# Fitting a nanobody to a greasy, basic face of ribosomal protein L22

Exposed hydrocarbon ringed by positive charge is an awkward surface to cover, because a binder has to bury the greasy part without stranding the lysines and arginines around it. That was the problem posed by this largely helical site on 50S ribosomal protein L22 from Candidatus Phycorickettsia trachydisci. All structures and binding outcomes described here were computed rather than measured.

Target sequence: MTMDQELVRASSRMIKTTTRKLGLMATTIRGMKVAEAEKFLSFSPRQNLALQVKKCLSSAIANAQNNFGLDIDTLFVQTVSVGKGAAFKRFVARGRGKAASITRNFSNLYITLGKKE

Starting nanobody (VHH): QVQLQESGGGLVQPGGSLRLSCAASGRISDDNAMSWFRQAPGKEREFVAVALWIFGHTFYADSVQGRFTVSRDDAKNTVYLQMNSLKPEDTAVYYCAIKEVPYPYGPTDYWGQGTQVTVSA

A model of the two together, with the target as the first chain:
Amino acid sequence: MTMDQELVRASSRMIKTTTRKLGLMATTIRGMKVAEAEKFLSFSPRQNLALQVKKCLSSAIANAQNNFGLDIDTLFVQTVSVGKGAAFKRFVARGRGKAASITRNFSNLYITLGKKE
Amino acid sequence: QVQLQESGGGLVQPGGSLRLSCAASGRISDDNAMSWFRQAPGKEREFVAVALWIFGHTFYADSVQGRFTVSRDDAKNTVYLQMNSLKPEDTAVYYCAIKEVPYPYGPTDYWGQGTQVTVSA
């Protein structure tokens, strides 16, 4: 990737969710103008999940504006990818005096912005 | 793996209505986001509408809000775009797409071949 790609990109790490859930929300905005994507995320019925995506998108927008002075109205969501982050095991009590492990999954989100026209 | 085929395009007068269909050859589940994009001559492809069925969430571009509606028929494995109060600026090739969760199989969009919509007197 070129330096320009890195400067119009943002990531969020350690989001407490599975990659499937985050991926469904995040990939929906690919191809939208950033204003449309923000509006979509603001009206989502899954408010906590959408907020995590919106924070990452806002960071990418800020990077584009602050580092290159790009006009928000020309920006669109070019790529979205989601990766597996940390996983932690946790032990919980179960019936009959047994303990069982459960896995807490974390995911990472990566957004890049493109410029239309 | 899903293959998509749009249909229902055509020539219509301003103020008219048209319903586009997007038939899928593979299973469409609630886990997919279904999107509509369009591309007018000489312009870049632009977002029109999306449905994220599992979250009960639909969303439309400002230019079509209130005029277009996305729906589906699970028995026919088909998604529809109802377009009302059509304007000449709605003239474009319309594409449907399925957006899949990229993990573990990587990011994948499946696109149809497009259907032409022309709005003119």
């Amino acid at each position: 990737m070129t330096m320009d790609q890195e400067l119009v990109r943002a990531s969020s790490r350690m989001i407490k969710t599975t990659t499937r859930k985050l991926g469904l929300m995040a990939t929906t905005i690919r191809g939208m103008k950033v204003a449309e994507a923000e509006k979509f995320l603001s009206f989502s019925p899954r408010q906590n999940l959408a907020l995590q995506v919106k924070k990452c998108l806002s960071s990418a927008i800020a990077n584009a504006q602050n580092n290159f002075g790009l006009d928000i109205d020309t920006l669109f969501v070019q790529t979205v990818s989601v990766g597996k982050g940390a996983a932690f095991k946790r032990f919980v009590a179960r019936g009959r005096g047994k303990a069982a492990s459960i896995t807490r999954n974390f995911s990472n989100l990566y957004i890049t912005l493109g410029k239309k026209e | 793996q899903v293959q998509l085929q749009e249909s229902g395009g055509g020539l219509v007068q301003p103020g008219g209505s048209l319903r586009l269909s997007c038939a899928a050859s593979g299973r469409i589940s609630d886990d997919n986001a279904m999107s509509w994009f369009r591309q007018a001559p000489g312009k870049e492809r632009e977002f029109v509408a999306v449905a994220l069925w599992i979250f009960g969430h639909t969303f439309y571009a400002d230019s079509v809000q209130g005029r277009f509606t996305v729906s589906r028929d699970d028995a026919k494995n088909t998604v529809y775009l109802q377009m009302n109060s059509l304007k000449p600026e709605d003239t474009a090739v319309y594409y449907c797409a399925i957006k899949e969760v990229p993990y573990p199989y990587g990011p994948t969009d499946y696109w149809g071949q497009g259907t032409q919509v022309t709005v003119s007197a």

Numbering runs sequentially along each chain rather than following an antibody scheme, and every mutation belongs to the nanobody. In the starting model, CDR2 lay across the target's L24, M25, T28 and F40, while the nanobody's D31, D62 and D109 paired with target R20, K39 and R30, respectively. The starting design served as the first running best.

## 1. L52F

The L52F variant was scored against the running best, and its predicted binding was far worse. In CDR2, L52 had rested on target L24, but with phenylalanine the complex could not be placed reliably. A rigid ring may have been too bulky against that helix.

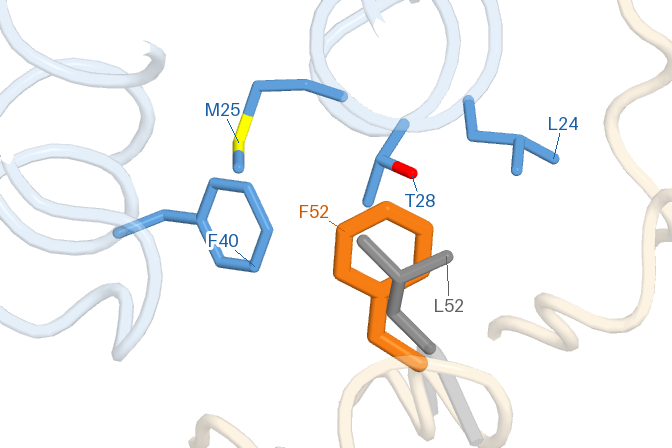
L52F near target L24, M25, T28 and F40, with the old side chain gray, the new one orange and target residues blue. Only one of the repeated predictions is pictured each time, with dashes for its possible hydrogen bonds; only those that persist from model to model count as bonds in the text.

## 2. F59Y

F59Y appeared to impair predicted binding. This CDR2 phenylalanine had lain against target M32, E36, K39 and F40, and the tyrosine variant gave no trustworthy model. Perhaps the added hydroxyl was costly to bury there.

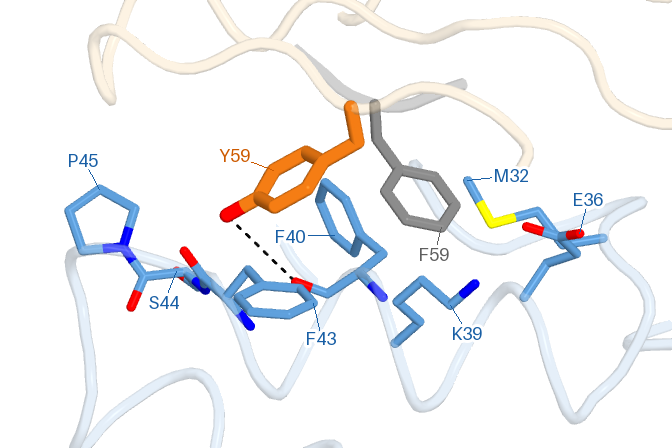
F59Y beside target M32, E36, K39 and F40.

## 3. V50G and L52R

The computed outcome for V50G with L52R, relative to the running best, was a large loss. V50 had covered target T28 and F40, next to L52 on target L24, and no dependable binding mode remained. Glycine removed packing while arginine brought charge to a greasy patch, and either could have been responsible.

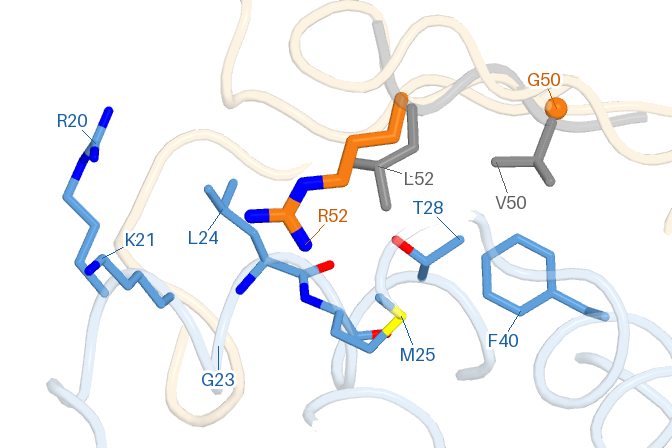
L52R and V50G near target L24, T28 and F40, with the variant laid onto the earlier design's pose.

## 4. H57N, K99N and Y103S

Together, H57N, K99N and Y103S hurt predicted binding badly. H57 in CDR2 had met target F40, S44 and P45. In CDR3, K99 had touched target T28 and hydrogen-bonded to the backbone of R30, while Y103 reached target T19 and K84. With all three side chains smaller, the model was too uncertain to show which loss mattered.

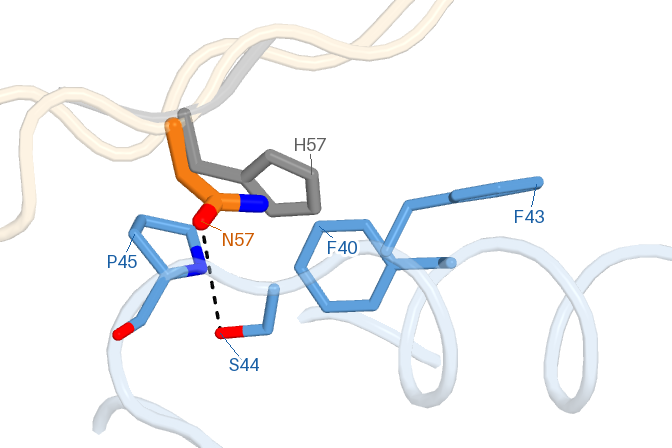
H57N beside target F40, F43, S44 and P45.

## 5. D31W, L52I and P107T

Set against the running best, the D31W, L52I and P107T variant was predicted to be superior. In CDR1, W31 gave up the salt bridge to target R20 but lay along R20, K21 and L24, plausibly exploiting the hydrocarbon stems of the basic residues. I52 kept target L24 and added T28 and F40. In CDR3, P107 had only grazed target R30, whereas threonine hydrogen-bonded to it and touched T27. The credit could not be divided, and all three mutations were carried forward.

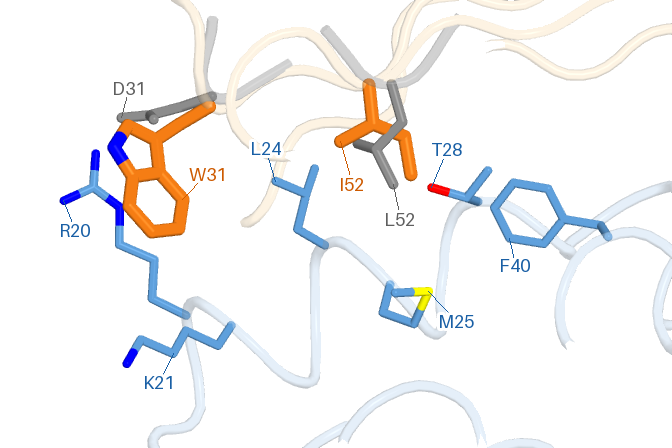
L52I and D31W against target R20, K21, L24, T28 and F40.

## 6. F55M and Y105F

Under F55M and Y105F, the interface was predicted to weaken. F55 in CDR2 had spanned target L24, M25, R46 and L49, and methionine no longer reached L49. Position 105 in CDR3 only brushed target V82 with either ring. In the framework, E44 gained a salt bridge to target K116 and F47 lost target E36. Thinner packing at 55 was a plausible cause, though not an isolated one.

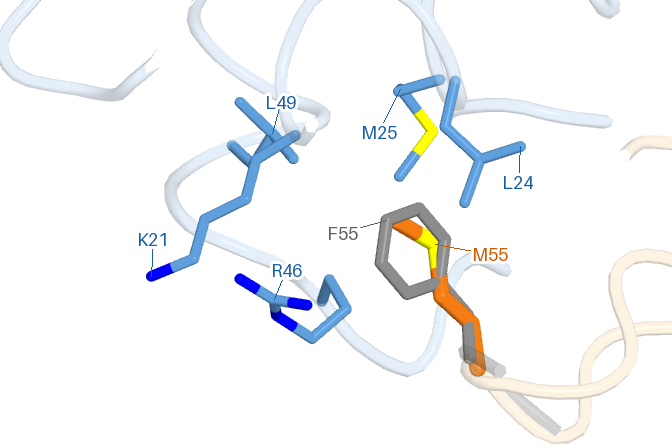
F55M near target L24, M25, R46 and L49.

## 7. A33G, F55L and D109N

The A33G, F55L and D109N variant was judged far worse in predicted binding, and its placement was unreliable. The mutations removed the CDR1 methyl group resting on target T28, the ring over target L24 and M25, and the CDR3 charge paired with target R30. Any of these could have contributed.

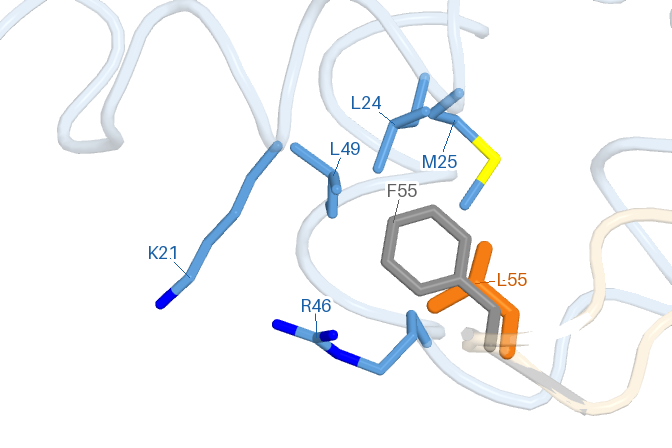
F55L near target L24, M25, R46 and L49.

## 8. N32E, G56D and D109G

N32E, G56D and D109G appeared to impair predicted binding severely. N32 and G56 had been at the margins, near target L24 and P45, while D109 had paired with target R30. No credible complex emerged, so adding acids was evidently not enough on this basic target, at least when an existing salt bridge was sacrificed.

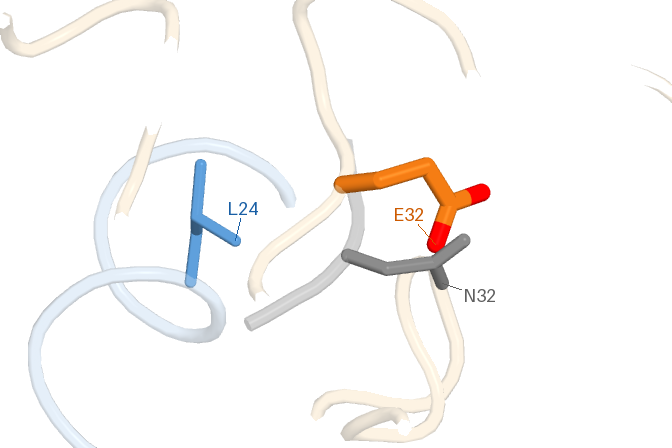
N32E next to target L24.

## 9. F55Y, F59E and Y105F

For F55Y, F59E and Y105F, the computed result was a heavy loss, with no convincing binding mode. F55 had covered the patch around target M25 and L49, F59 had lain on target K39 and F40, and Y105 had been peripheral. Making both CDR2 contacts more polar may have undermined the packing, despite glutamate's potential to pair with the lysine.

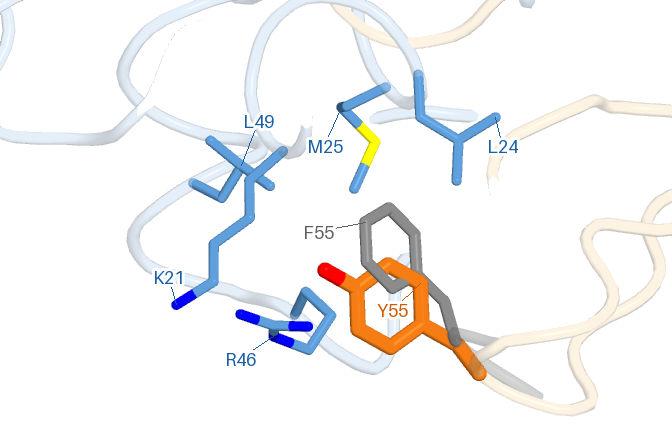
F55Y near target L24, M25, R46 and L49, with the variant laid onto the earlier design's pose.

## 10. F59L and Y105V

F59L with Y105V hurt predicted binding greatly. Yet L59 still met target K39 and F40, and V105 touched target T19 where tyrosine had skimmed V82. The nanobody's V50 even gained target M32, and its H57 hydrogen-bonded to the backbone of target F40. These contacts did not explain the loss.

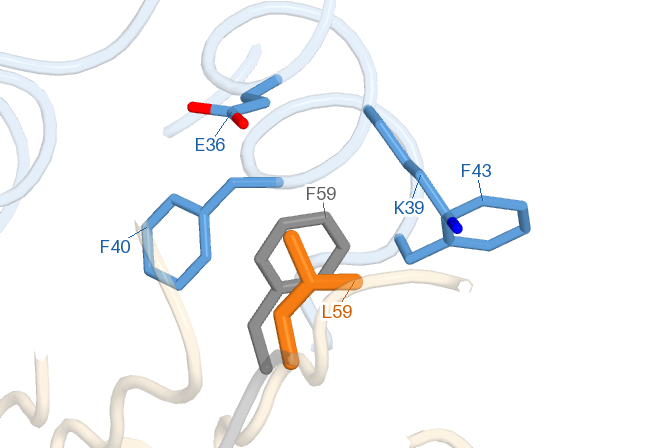
F59L beside target K39 and F40.

## 11. F55W

Compared with the running best, F55W was predicted to bind better. Tryptophan kept the phenylalanine's contacts with target L24, M25, R46 and L49 and extended to K21. Its broader ring probably covered more of this greasy patch and the basic side chains at its edge. The improvement belonged to this mutation alone, and it was kept.

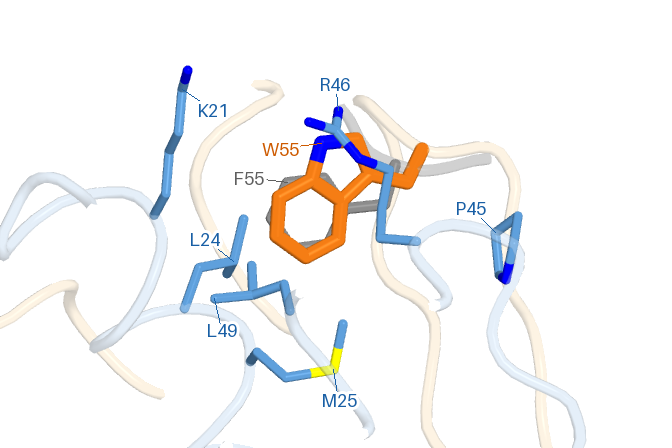
F55W against target K21, L24, M25, R46 and L49.

## 12. A33P, T107V and D109P

With A33P, T107V and D109P, the modelled interface became much weaker. Residue 33 shifted from target T28 to L24. V107 left target T27, though it made a backbone hydrogen bond to R30, and P109 merely grazed that arginine in place of the salt bridge. The lost charge pair was one suspect, as was loop strain from the prolines.

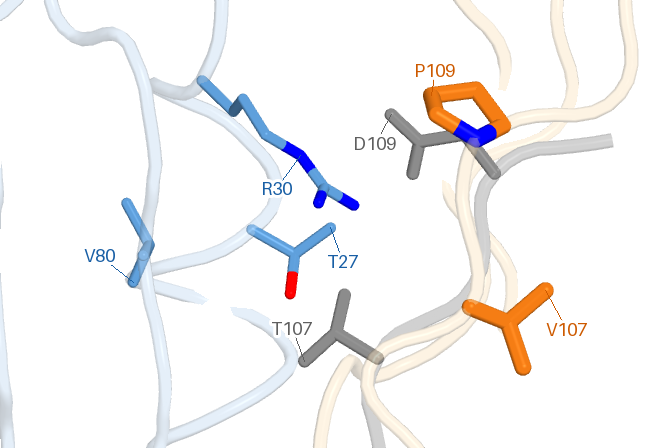
T107V and D109P near target T27 and R30.

## 13. F59Y and Y103R

The F59Y and Y103R variant was judged worse in predicted binding. Y59 retained target K39 and F40 but lost E36, while R103 left target T19 and only skirted V82. Tyrosine at 59 had already fared poorly alone, so it may have accounted for some of the decline.

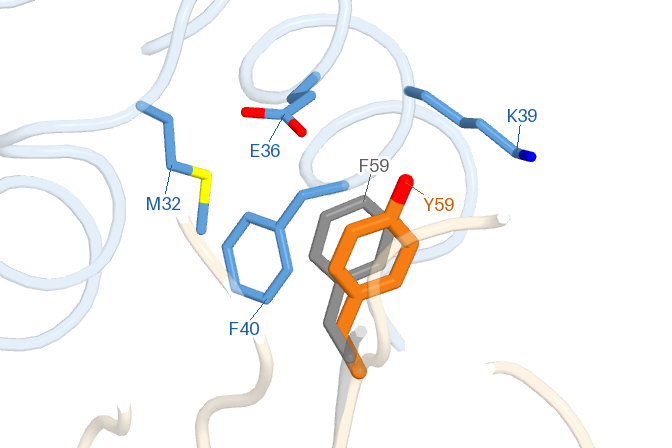
F59Y near target E36, K39 and F40.

## 14. W55D, H57M and T107S

W55D, H57M and T107S appeared to reduce predicted binding. D55 formed a salt bridge with target R46 and touched P45, but abandoned K21, L24, M25 and L49. M57 traded target P45 for F43, and S107 hydrogen-bonded to target R30 but left T27. The nanobody's A33 and V50 also lost target T28 and F40, respectively. The new ion pair seemingly could not repay so much lost packing.

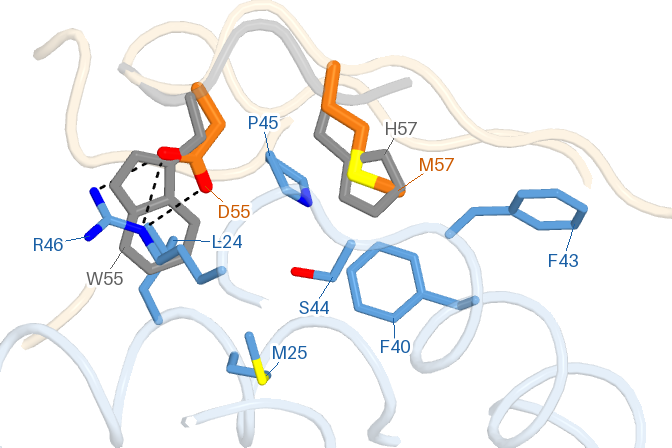
W55D and H57M near target L24, M25, F40, F43, P45 and R46.

## 15. H57Y and D109E

The computed outcome for H57Y with D109E was a gain over the running best. Y57 kept target F40, S44 and P45, added F43 and hydrogen-bonded to the backbone of F40, a good use of a ring with a polar tip. The longer E109 preserved the salt bridge to target R30 and also lay against it. Framework E44 gained a hydrogen bond to the backbone of target E117. Both mutations were carried forward.

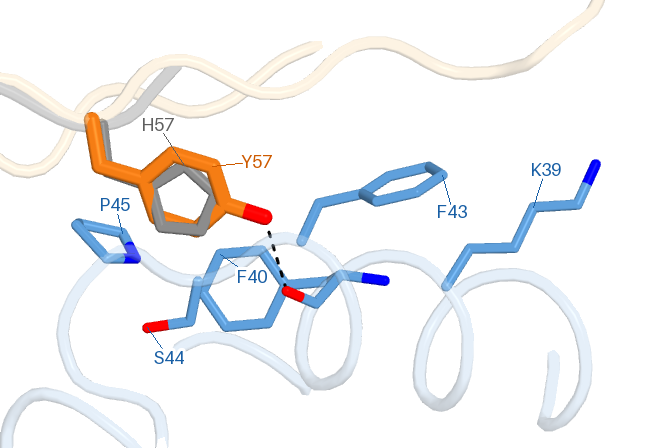
H57Y against target F40, F43, S44 and P45.

## 16. N32Y and Y57E

N32Y with Y57E hurt predicted binding. Residue 32 remained marginal to target L24, while E57 held only target P45, losing the backbone hydrogen bond along with F40, F43 and S44. The nanobody's V50 also left target F40, and its E44 lost the salt bridge to target K116, with minor gains elsewhere. Uncovering F40 seemed the likeliest cause.

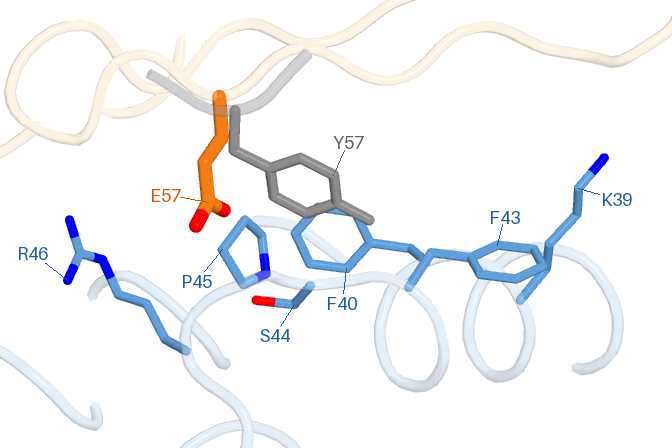
Y57E near target F40, F43, S44 and P45.

## 17. I52K, G106I and T107Y

Against the running best, the I52K, G106I and T107Y variant was predicted to be far inferior, and it could not be positioned with confidence. Lysine replaced the isoleucine on target L24, T28 and F40, echoing the earlier arginine. Added bulk at G106, near target V82, and at T107, which had engaged target T27 and R30, could also have disturbed CDR3.

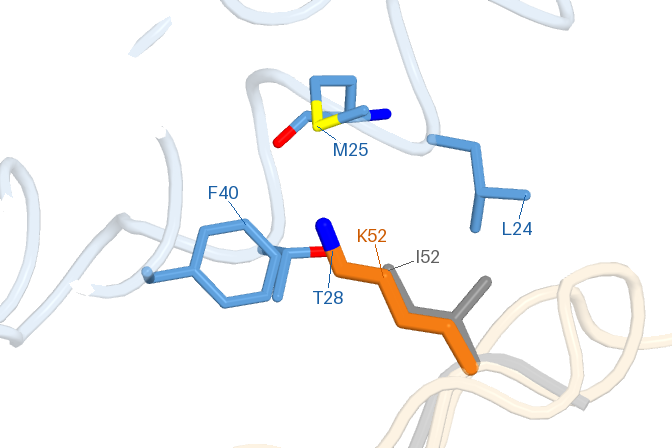
I52K near target L24, T28 and F40, with the variant laid onto the earlier design's pose.

## 18. G106S and E109D

Under G106S and E109D, the predicted interface was neither stronger nor weaker, and the running best stood. S106 lost glycine's faint contact with target V82. D109 kept the salt bridge to target R30 without the extra packing, and the nanobody's K99 sat near that like charge. Either acid seemed adequate, hinting that H57Y had supplied most of the earlier gain.

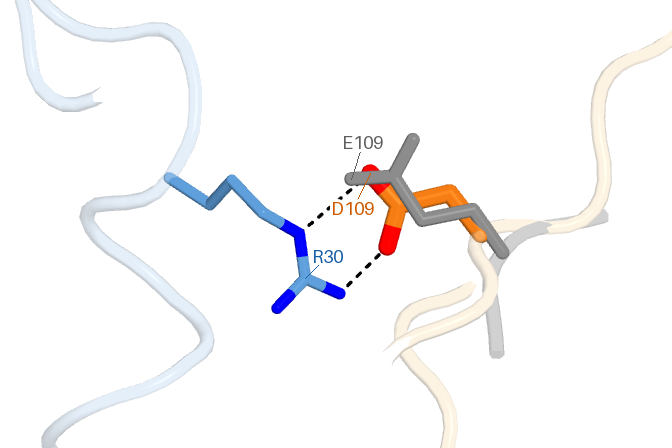
E109D beside target R30.

## 19. Y103L

The Y103L variant was judged equivalent in predicted binding and was not kept. By then Y103 only brushed target T19, and leucine made no lasting contact. The nanobody's E44 and V101 lost packing against target K116 and G23, respectively, at no apparent cost. This part of CDR3 probably contributed little.

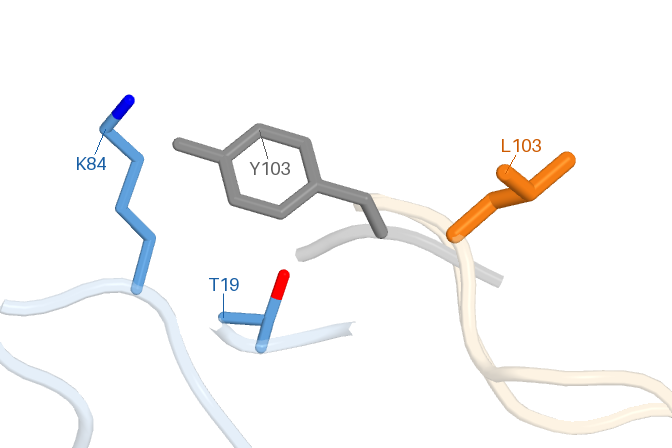
Y103L near target T19 and K84.

## What the predictions favored

The overall best was variant 15, carrying D31W, L52I, F55W, H57Y, P107T and D109E. Its interface was modelled with confidence, and its predicted binding was far better than that of the starting design.

Final nanobody: QVQLQESGGGLVQPGGSLRLSCAASGRISDWNAMSWFRQAPGKEREFVAVAIWIWGYTFYADSVQGRFTVSRDDAKNTVYLQMNSLKPEDTAVYYCAIKEVPYPYGTTEYWGQGTQVTVSA

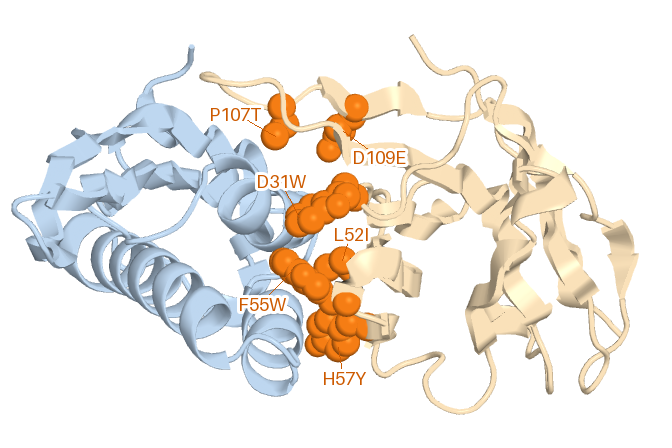
The whole final complex, with the target pale blue, the nanobody pale orange and side chains that differ from the start shown as orange spheres.

The predictions favored a hydrophobic CDR2 covering the target's L24, M25, T28 and F40. That meant compact, branched side chains at nanobody positions 50 and 52, tryptophan at 55 reaching target R46 and L49, tyrosine at 57 bonding to the backbone of target F40, and phenylalanine at 59 on target K39 and F40. Tryptophan at 31 extended this cover over target R20 and K21, although its benefit was never isolated.

Polar contacts were favored around the rim. Target R30 was met by an acid at nanobody position 109, with threonine at 107 and lysine at 99 supplying hydrogen bonds, while framework D62 and E44 paired with target K39 and K116. Position 103 tolerated leucine in place of tyrosine.

The clearest things to avoid were phenylalanine at 52 and tyrosine at 59, each predicted to be harmful alone. Evidence from combined mutations also argued against charge at 52, 55, 57 or 59, smaller side chains at 55, and loss of the acid at 109.